The starting design is a nanobody (VHH) that sits against a helical patch and a neighbouring strand of its target, an SCP2 domain-containing protein from a Nitrososphaeria archaeon. All structures and binding effects described here are computed, and none has been measured.

Target sequence: MDEKIDSDQQSEPLMLYLKKKIEEYSKRPEIMEKLSGIEASVQVRPVDDKPFFLRVSGGFIEINEGELIDPLVTVIARKNDLKKLIDREADPFVYYFAGKIRVTGRVFEAAELLRILLKEIK

Starting nanobody: QVQLVESGGGLVQAGDSLRVSCAGSGFPFRFFALGWFRQAPGKEREFVASISARGSTNYADSVRGRFTISRDNAESMMYLQMNSLKPEDTAVYYCAAGLDFGPSMIEPEDFTYWGQGTQVTVSS

Predicted starting complex, target first:
């Protein structure tokens, strides 16, 4: 069963999974209102999937494969750990201090933005 | 509940103009890319036009210069103005919406939400 779960997760790119989840949340106007006040860029580097980036500006969300030159933060982790964070099955601060995710860049600023966003998502 | 509702289809003569509309509800309309697709009987659904959340437009070659897509975010409406209609434009026209993650909103897979369609018939 563990191998089947790994195979299913490896068959769907993490970027596509994230897009689907963000779109589900985007129907909620209170979330999109919060995003309109945020300027952020996140480079995501799964150790076992393709790198991609997320850029939020003026309420718009850009997600595409590749790398940003100067992201606010870079997040490095296993695909499955990132998926658990996306699904809110794991606490990002616990994962950070446990070393399950490596975060470089302006980490304090990114954590404050994440805290603001998670307060609106129940 | 996300809803997309098309209207304005009908029977027209070749050379006529027709405007079809799409009303969106249940999502923050201004952040979504919007598109028109069409499907004739026995054919695959094909891209007609799209408009990004920031207003950039794309058109299929077969309609470029004849059709104009537009959006009114205040009224949560999208429009397709169809001029110089031809019998080959006969199809069911579908409104589509998807969260705008950047450029290239031209494939059906780029759009999550779909309307029921409105019939446009162009007689010769």
């Amino acid at each position: 069963m563990d191998e089947k779960i790994d195979s299913d997760q490896q068959s769907e790119p993490l970027m596509l999974y994230l897009k689907k989840k963000i779109e589900e949340y985007s129907k909620r106007p209170e979330i999109m209102e919060k995003l309109s006040g945020i300027e952020a860029s996140v480079q995501v580097r799964p150790v076992d999937d393709k790198p991609f980036f997320l850029r939020v500006s003026g309420g718009f969300i850009e997600i595409n494969e590749g790398e940003l030159i100067d992201p606010l933060v870079t997040v490095i982790a296993r695909k499955n750990d990132l998926k658990k964070l996306i699904d809110r099955e794991a606490d990002p601060f616990v994962y950070y201090f446990a070393g399950k995710i490596r975060v470089t860049g302006r980490v304090f600023e990114a954590a404050e933005l994440l805290r603001i966003l998670l307060k609106e998502i129940k | 509940q996300v809803q997309l509702v098309e209207s304005g289809g009908g029977l027209v003569q070749a050379g006529d103009s027709l405007r079809v509309s799409c009303a969106g509800s249940g999502f923050p309309f201004r952040f979504f890319a919007l598109g028109w697709f069409r499907q004739a009987p026995g054919k695959e659904r094909e891209f007609v036009a799209s408009i990004s959340a920031r207003g950039s437009t794309n058109y299929a070659d077969s309609v470029r210069g004849r059709f104009t897509i537009s959006r009114d975010n205040a009224e949560s409406m999208m429009y397709l103005q169809m001029n110089s209609l031809k019998p080959e434009d006969t199809a069911v026209y579908y409104c589509a919406a998807g969260l705008d993650f950047g450029p290239s909103m031209i494939e059906p897979e780029d759009f999550t939400y779909w309307g029921q369609g409105t019939q446009v018939t162009v007689s010769s």

Residues are numbered sequentially along each chain, not by an antibody scheme. The binder's CDR1 covers target Ser26, Lys27 and Met32, while CDR2 rests against target Phe60. From CDR3, Leu99 and Phe101 reach the target surface running from helix residues Ile22 and Glu23 to strand residues Ile61 and Ile63. Every edit is made in the binder.

In CDR1, Phe32 lies against target Ser26. What does Phe32→Trp do?

Result: Predicted affinity increases greatly, and the edit is kept. Trp32 meets target Glu23 and Lys27 and hydrogen-bonds to Ser26, suggesting that the broad indole spans this polar helix face better. Binder Tyr113 also gains a hydrogen bond to target Lys27, although Phe101 loses contact with target Ile61.

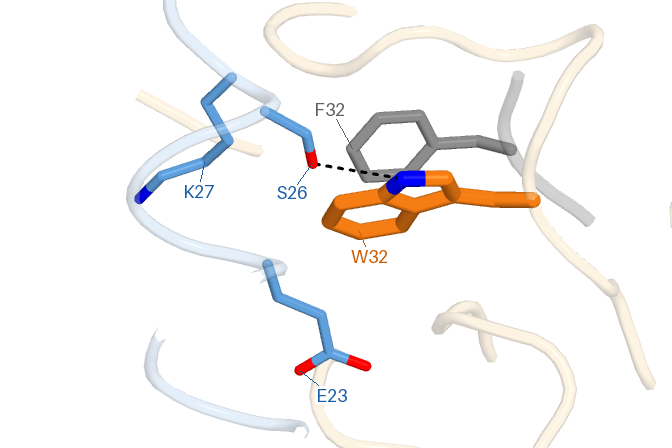
Phe32→Trp, with the old side chain in gray, the new one in orange, and target Glu23, Ser26 and Lys27 in blue. Dashes in these pictures mark polar contacts in a single prediction; the text follows the consensus of the predictions, so the two can differ.

Trp32 now touches target Glu23, Ser26 and Lys27. How does Trp32→Asn compare?

Result: The predicted effect is strongly negative, so tryptophan stays. This variant cannot be placed reliably on the target. Asparagine can hydrogen-bond, but it probably lacks the reach and surface of the indole.

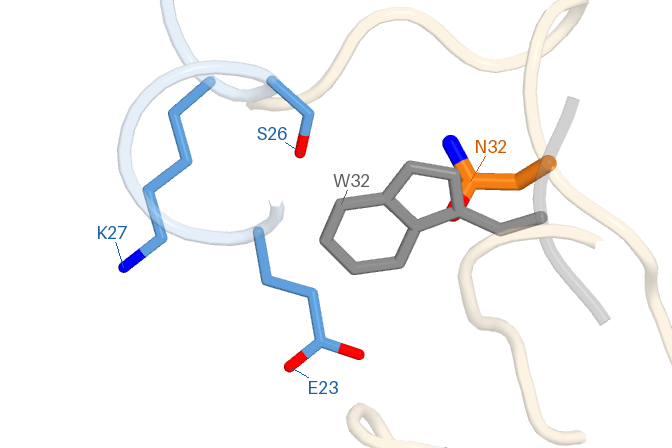
Trp32→Asn beside target Glu23, Ser26 and Lys27.

Tyr113 in CDR3 hydrogen-bonds to target Glu24 and Lys27. What follows from Tyr113→Trp?

Result: Predicted affinity decreases sharply, and the edit is dropped. Trp113 only grazes target Glu23, Glu24 and Lys27. The likely cost is the tyrosine hydroxyl, which can both donate a hydrogen bond to glutamate and accept one from lysine.

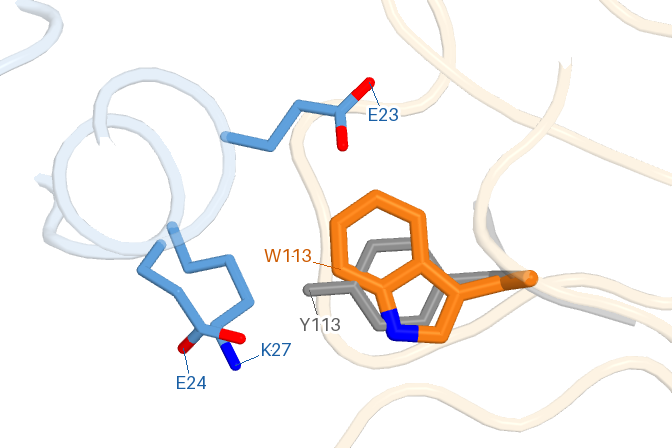
Tyr113→Trp with target Glu23, Glu24 and Lys27.

Pro103 in CDR3 makes only faint contact with target Asn64. How does Pro103→Ile fare?

Result: The variant is set aside, with a large negative predicted effect and no dependable binding position. Proline restricts the backbone, so it may matter more for loop shape than for direct contact.

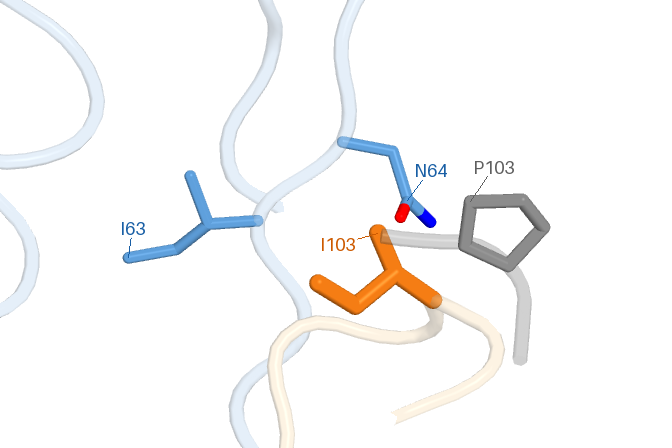
Pro103→Ile laid onto the earlier design's pose, near target Ile63 and Asn64.

What happens with Glu109→Leu, at a CDR3 position that just brushes target Leu16?

Result: Predicted affinity is essentially unchanged, and the edit is not adopted. Leucine makes the same marginal contact, which suggests a peripheral position. Binder Tyr113 loses its hydrogen bond to target Lys27 without evident cost.

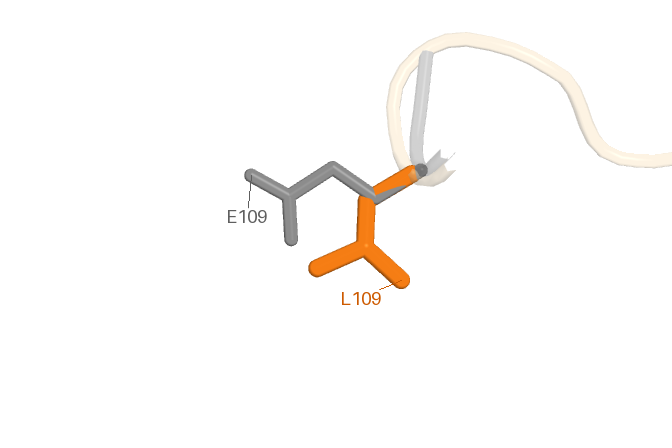
Glu109→Leu, with no target residue close enough to be drawn.

Pro103→Asp places a negative charge where proline skims target Asn64. What is the effect?

Result: There is a steep decrease in predicted affinity, and proline is retained. As with isoleucine, the binding arrangement becomes uncertain. Similar losses from a nonpolar and a charged residue point to the missing proline ring as the likely cause.

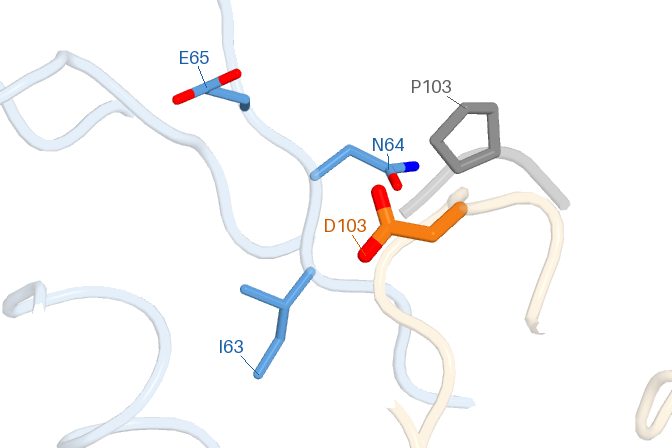
Pro103→Asp laid onto the earlier design's pose, with target Ile63, Asn64 and Glu65.

In the best design so far, CDR3's Leu99 nestles against target Ile22, Glu23 and Ile61, with a backbone hydrogen bond to Glu23. What does Leu99→Ile do?

Result: Its predicted effect is strongly negative, so it is discarded. No trustworthy complex emerges. Isoleucine matches leucine in size but branches next to the backbone, which may crowd the loop or fit this site poorly.

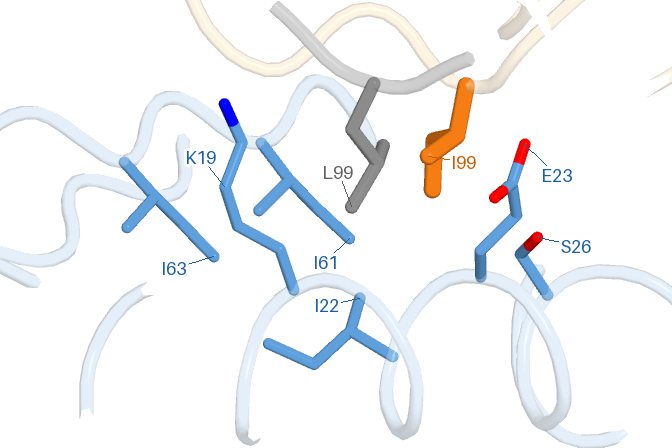
Leu99→Ile among target Ile22, Glu23, Ser26 and Ile61.

Pro28 in CDR1 rests on target Ser26 and Met32. How does Pro28→Gln compare?

Result: Predicted affinity decreases greatly, and Pro28 stays. The variant's position on the target is unresolved. A flexible, polar glutamine plausibly gives up both a backbone constraint and a compact nonpolar contact with the methionine.

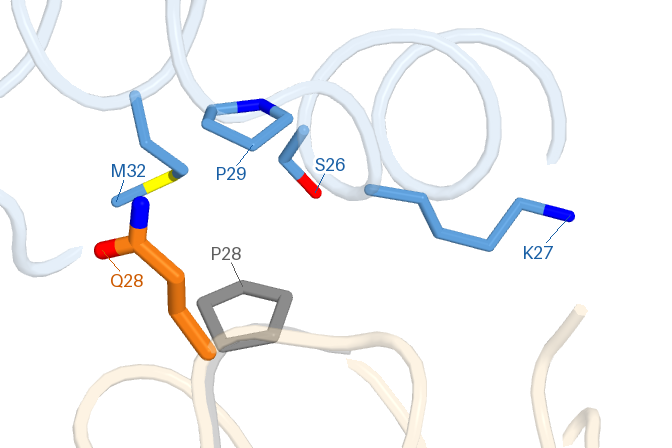
Pro28→Gln laid onto the earlier design's pose, near target Ser26, Lys27, Pro29 and Met32.

Gly98 in CDR3 scarcely reaches target Glu23. What comes of Gly98→Ser?

Result: The predicted effect is positive, and Ser98 is carried forward with Trp32. Serine hydrogen-bonds to target Glu23, and binder Phe101 regains contact with target Ile61. A small hydroxyl group seems to give the glutamate another partner while adding little bulk.

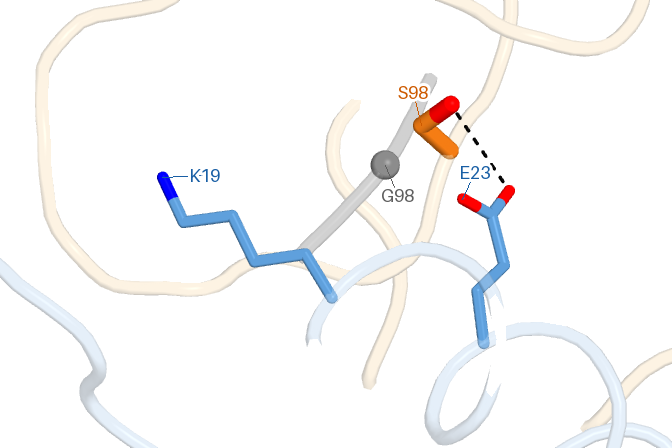
Gly98→Ser with target Lys19 and Glu23.

With Ser98 in place, Trp32 lies against target Glu23 and Lys27. What happens when Trp32→Phe restores the starting residue?

Result: A large decrease in predicted affinity leaves Trp32 in place. Phenylalanine only brushes target Glu23 and Ser26. Binder Thr112 gains contact with target Glu23, but Tyr113 loses its hydrogen bond to target Lys27, so the larger ring may help position that lysine.

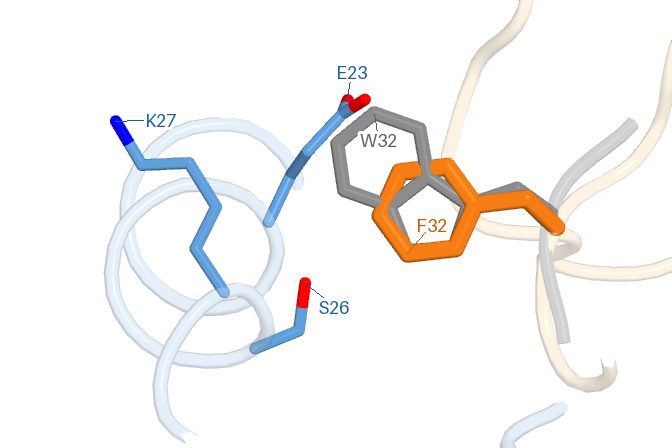
Trp32→Phe beside target Glu23, Ser26 and Lys27.

Trp32→His substitutes a polar ring for the indole touching target Glu23 and Lys27. How does it fare?

Result: The predicted effect is strongly negative, and the edit is dropped. Histidine hardly reaches target Glu23 and Ser26, and binder Tyr113 touches target Lys27 without hydrogen-bonding to it. A ring with an NH group is apparently not enough without tryptophan's size.

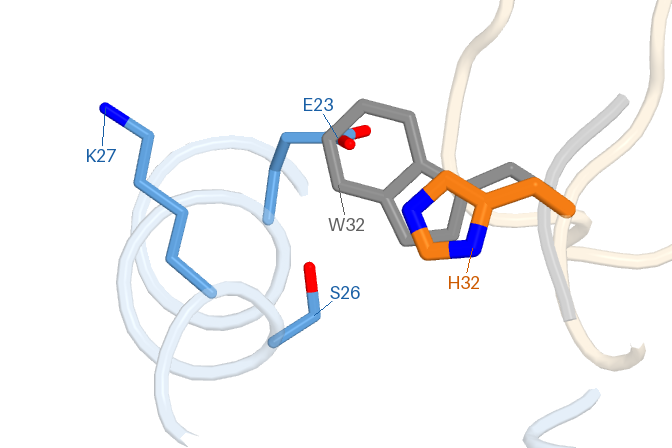
Trp32→His beside target Glu23, Ser26 and Lys27.

Asp100 in CDR3 has only glancing contact with target Ile61. What does Asp100→Leu do?

Result: Predicted affinity decreases sharply, so aspartate remains. The variant has no reliable placement, which so slight a contact does not explain. Aspartate may support the loop's conformation between binder Leu99 and Phe101.

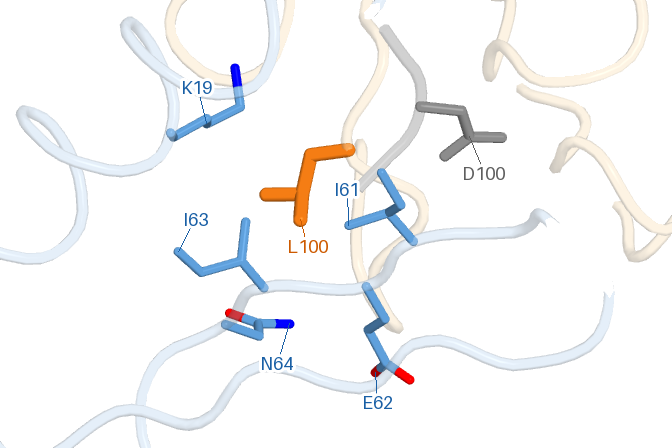
Asp100→Leu with target Lys19, Ile61, Glu62, Ile63 and Asn64.

Pro103 now lightly touches target Ile63 and Asn64. What follows from Pro103→Phe?

Result: This variant has a negative predicted effect and is not kept. Phenylalanine settles against target Lys19, but that contact probably falls short of repaying the loss of proline's backbone constraint.

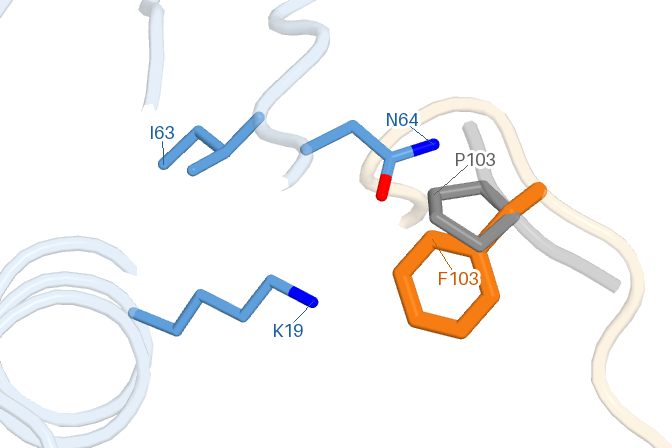
Pro103→Phe near target Lys19, Ile63 and Asn64.

Phe101 in CDR3 sits among target Lys19, Ile22, Ile61 and Ile63, and its backbone hydrogen-bonds to that of Ile63. What is the effect of Phe101→Tyr?

Result: Predicted affinity decreases greatly, and phenylalanine stays. No convincing binding arrangement is found. The added hydroxyl may lack both room and a polar partner among the target's isoleucines.

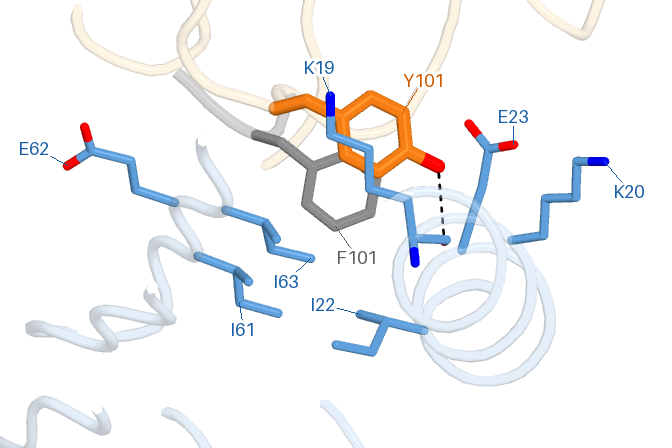
Phe101→Tyr among target Lys19, Ile22, Ile61 and Ile63.

Leu99 now contacts target Ile22, Glu23 and Ser26, with its backbone hydrogen bond to Glu23. How does Leu99→Met compare?

Result: Predicted affinity increases, and Met99 joins Trp32 and Ser98 in the best design so far. Methionine preserves those interactions and also reaches target Ile61, though binder Pro28 loses a contact with target Lys27. A longer, unbranched chain likely bridges helix and strand more easily than leucine or isoleucine.

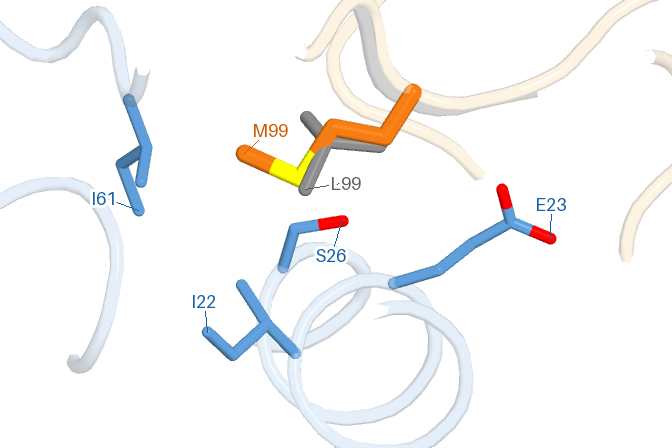
Leu99→Met with target Ile22, Glu23, Ser26 and Ile61.

Phe101→Leu puts an aliphatic side chain where the ring meets target Lys19, Ile22, Ile61 and Ile63. What happens?

Result: The predicted effect is strongly negative, and the edit is discarded. Where this variant would sit is unclear. Taken with the tyrosine result, this suggests a site suited to a ring that is both broad and wholly nonpolar.

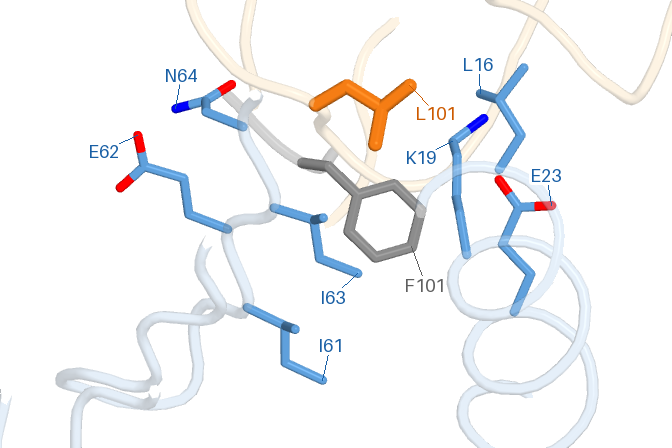
Phe101→Leu near target Lys19, Glu23, Ile61 and Ile63.

Phe27 in CDR1 has no consistent contact with the target. What does Phe27→Leu do?

Result: Predicted affinity decreases steeply, so Phe27 is retained. Leucine just skims target Lys27, and binder Thr112 gains contact with target Glu23. However, binder Pro28 loses target Ser26 and Met32, and Met99 loses target Ile22. Phe27 probably braces the binding loops from within.

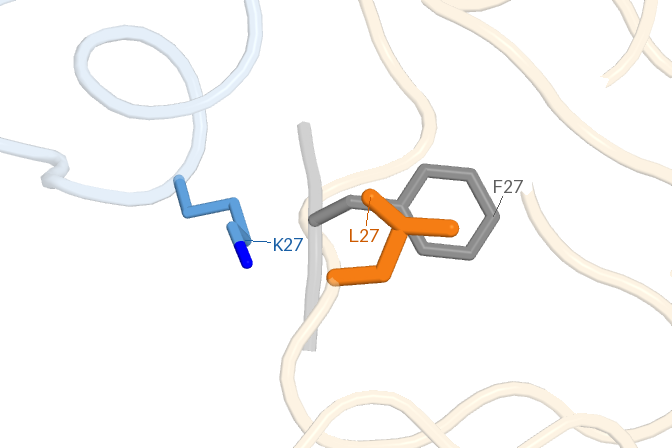
Binder Phe27→Leu with target Lys27.

The best design overall carries Phe32→Trp + Gly98→Ser + Leu99→Met. Its predicted affinity is far higher than that of the starting design, and its interface is modelled with confidence.

Final nanobody: QVQLVESGGGLVQAGDSLRVSCAGSGFPFRFWALGWFRQAPGKEREFVASISARGSTNYADSVRGRFTISRDNAESMMYLQMNSLKPEDTAVYYCAASMDFGPSMIEPEDFTYWGQGTQVTVSS

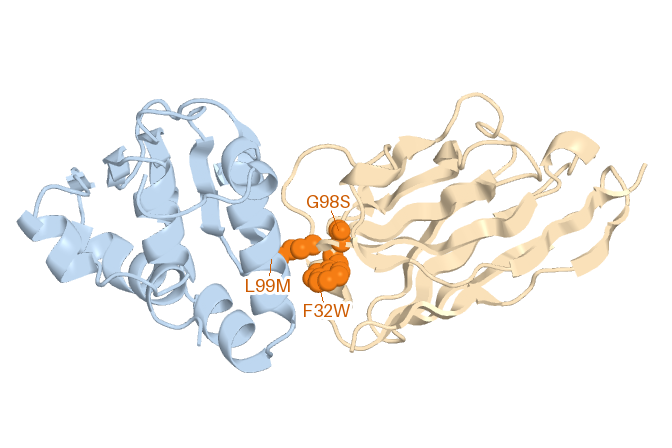
The whole final complex, with the target in pale blue, the binder in pale orange, and the side chains from Phe32→Trp + Gly98→Ser + Leu99→Met as orange spheres.

Against this target, the predictions favor closely fitted nonpolar side chains on the patch formed by target Ile22, Ile61 and Ile63: phenylalanine at binder position 101 and flexible methionine at 99, each also held by a backbone hydrogen bond. On the polar helix face, they favor a broad tryptophan at binder position 32, with Ser98 and Thr112 hydrogen-bonding to target Glu23, and Tyr113 to target Glu24 and Lys27. Binder Pro28 covers target Ser26 and Met32. Binder Phe31, Ala53 and Arg54 meet target Phe60, though no variant tests them.

The predictions disfavor smaller residues at binder position 32, branching next to the backbone at 99, an added hydroxyl or a lost ring at 101, tryptophan at 113 and glutamine at 28. They also favor keeping binder Phe27, Asp100 and Pro103, which touch the target little but may hold the loops in shape.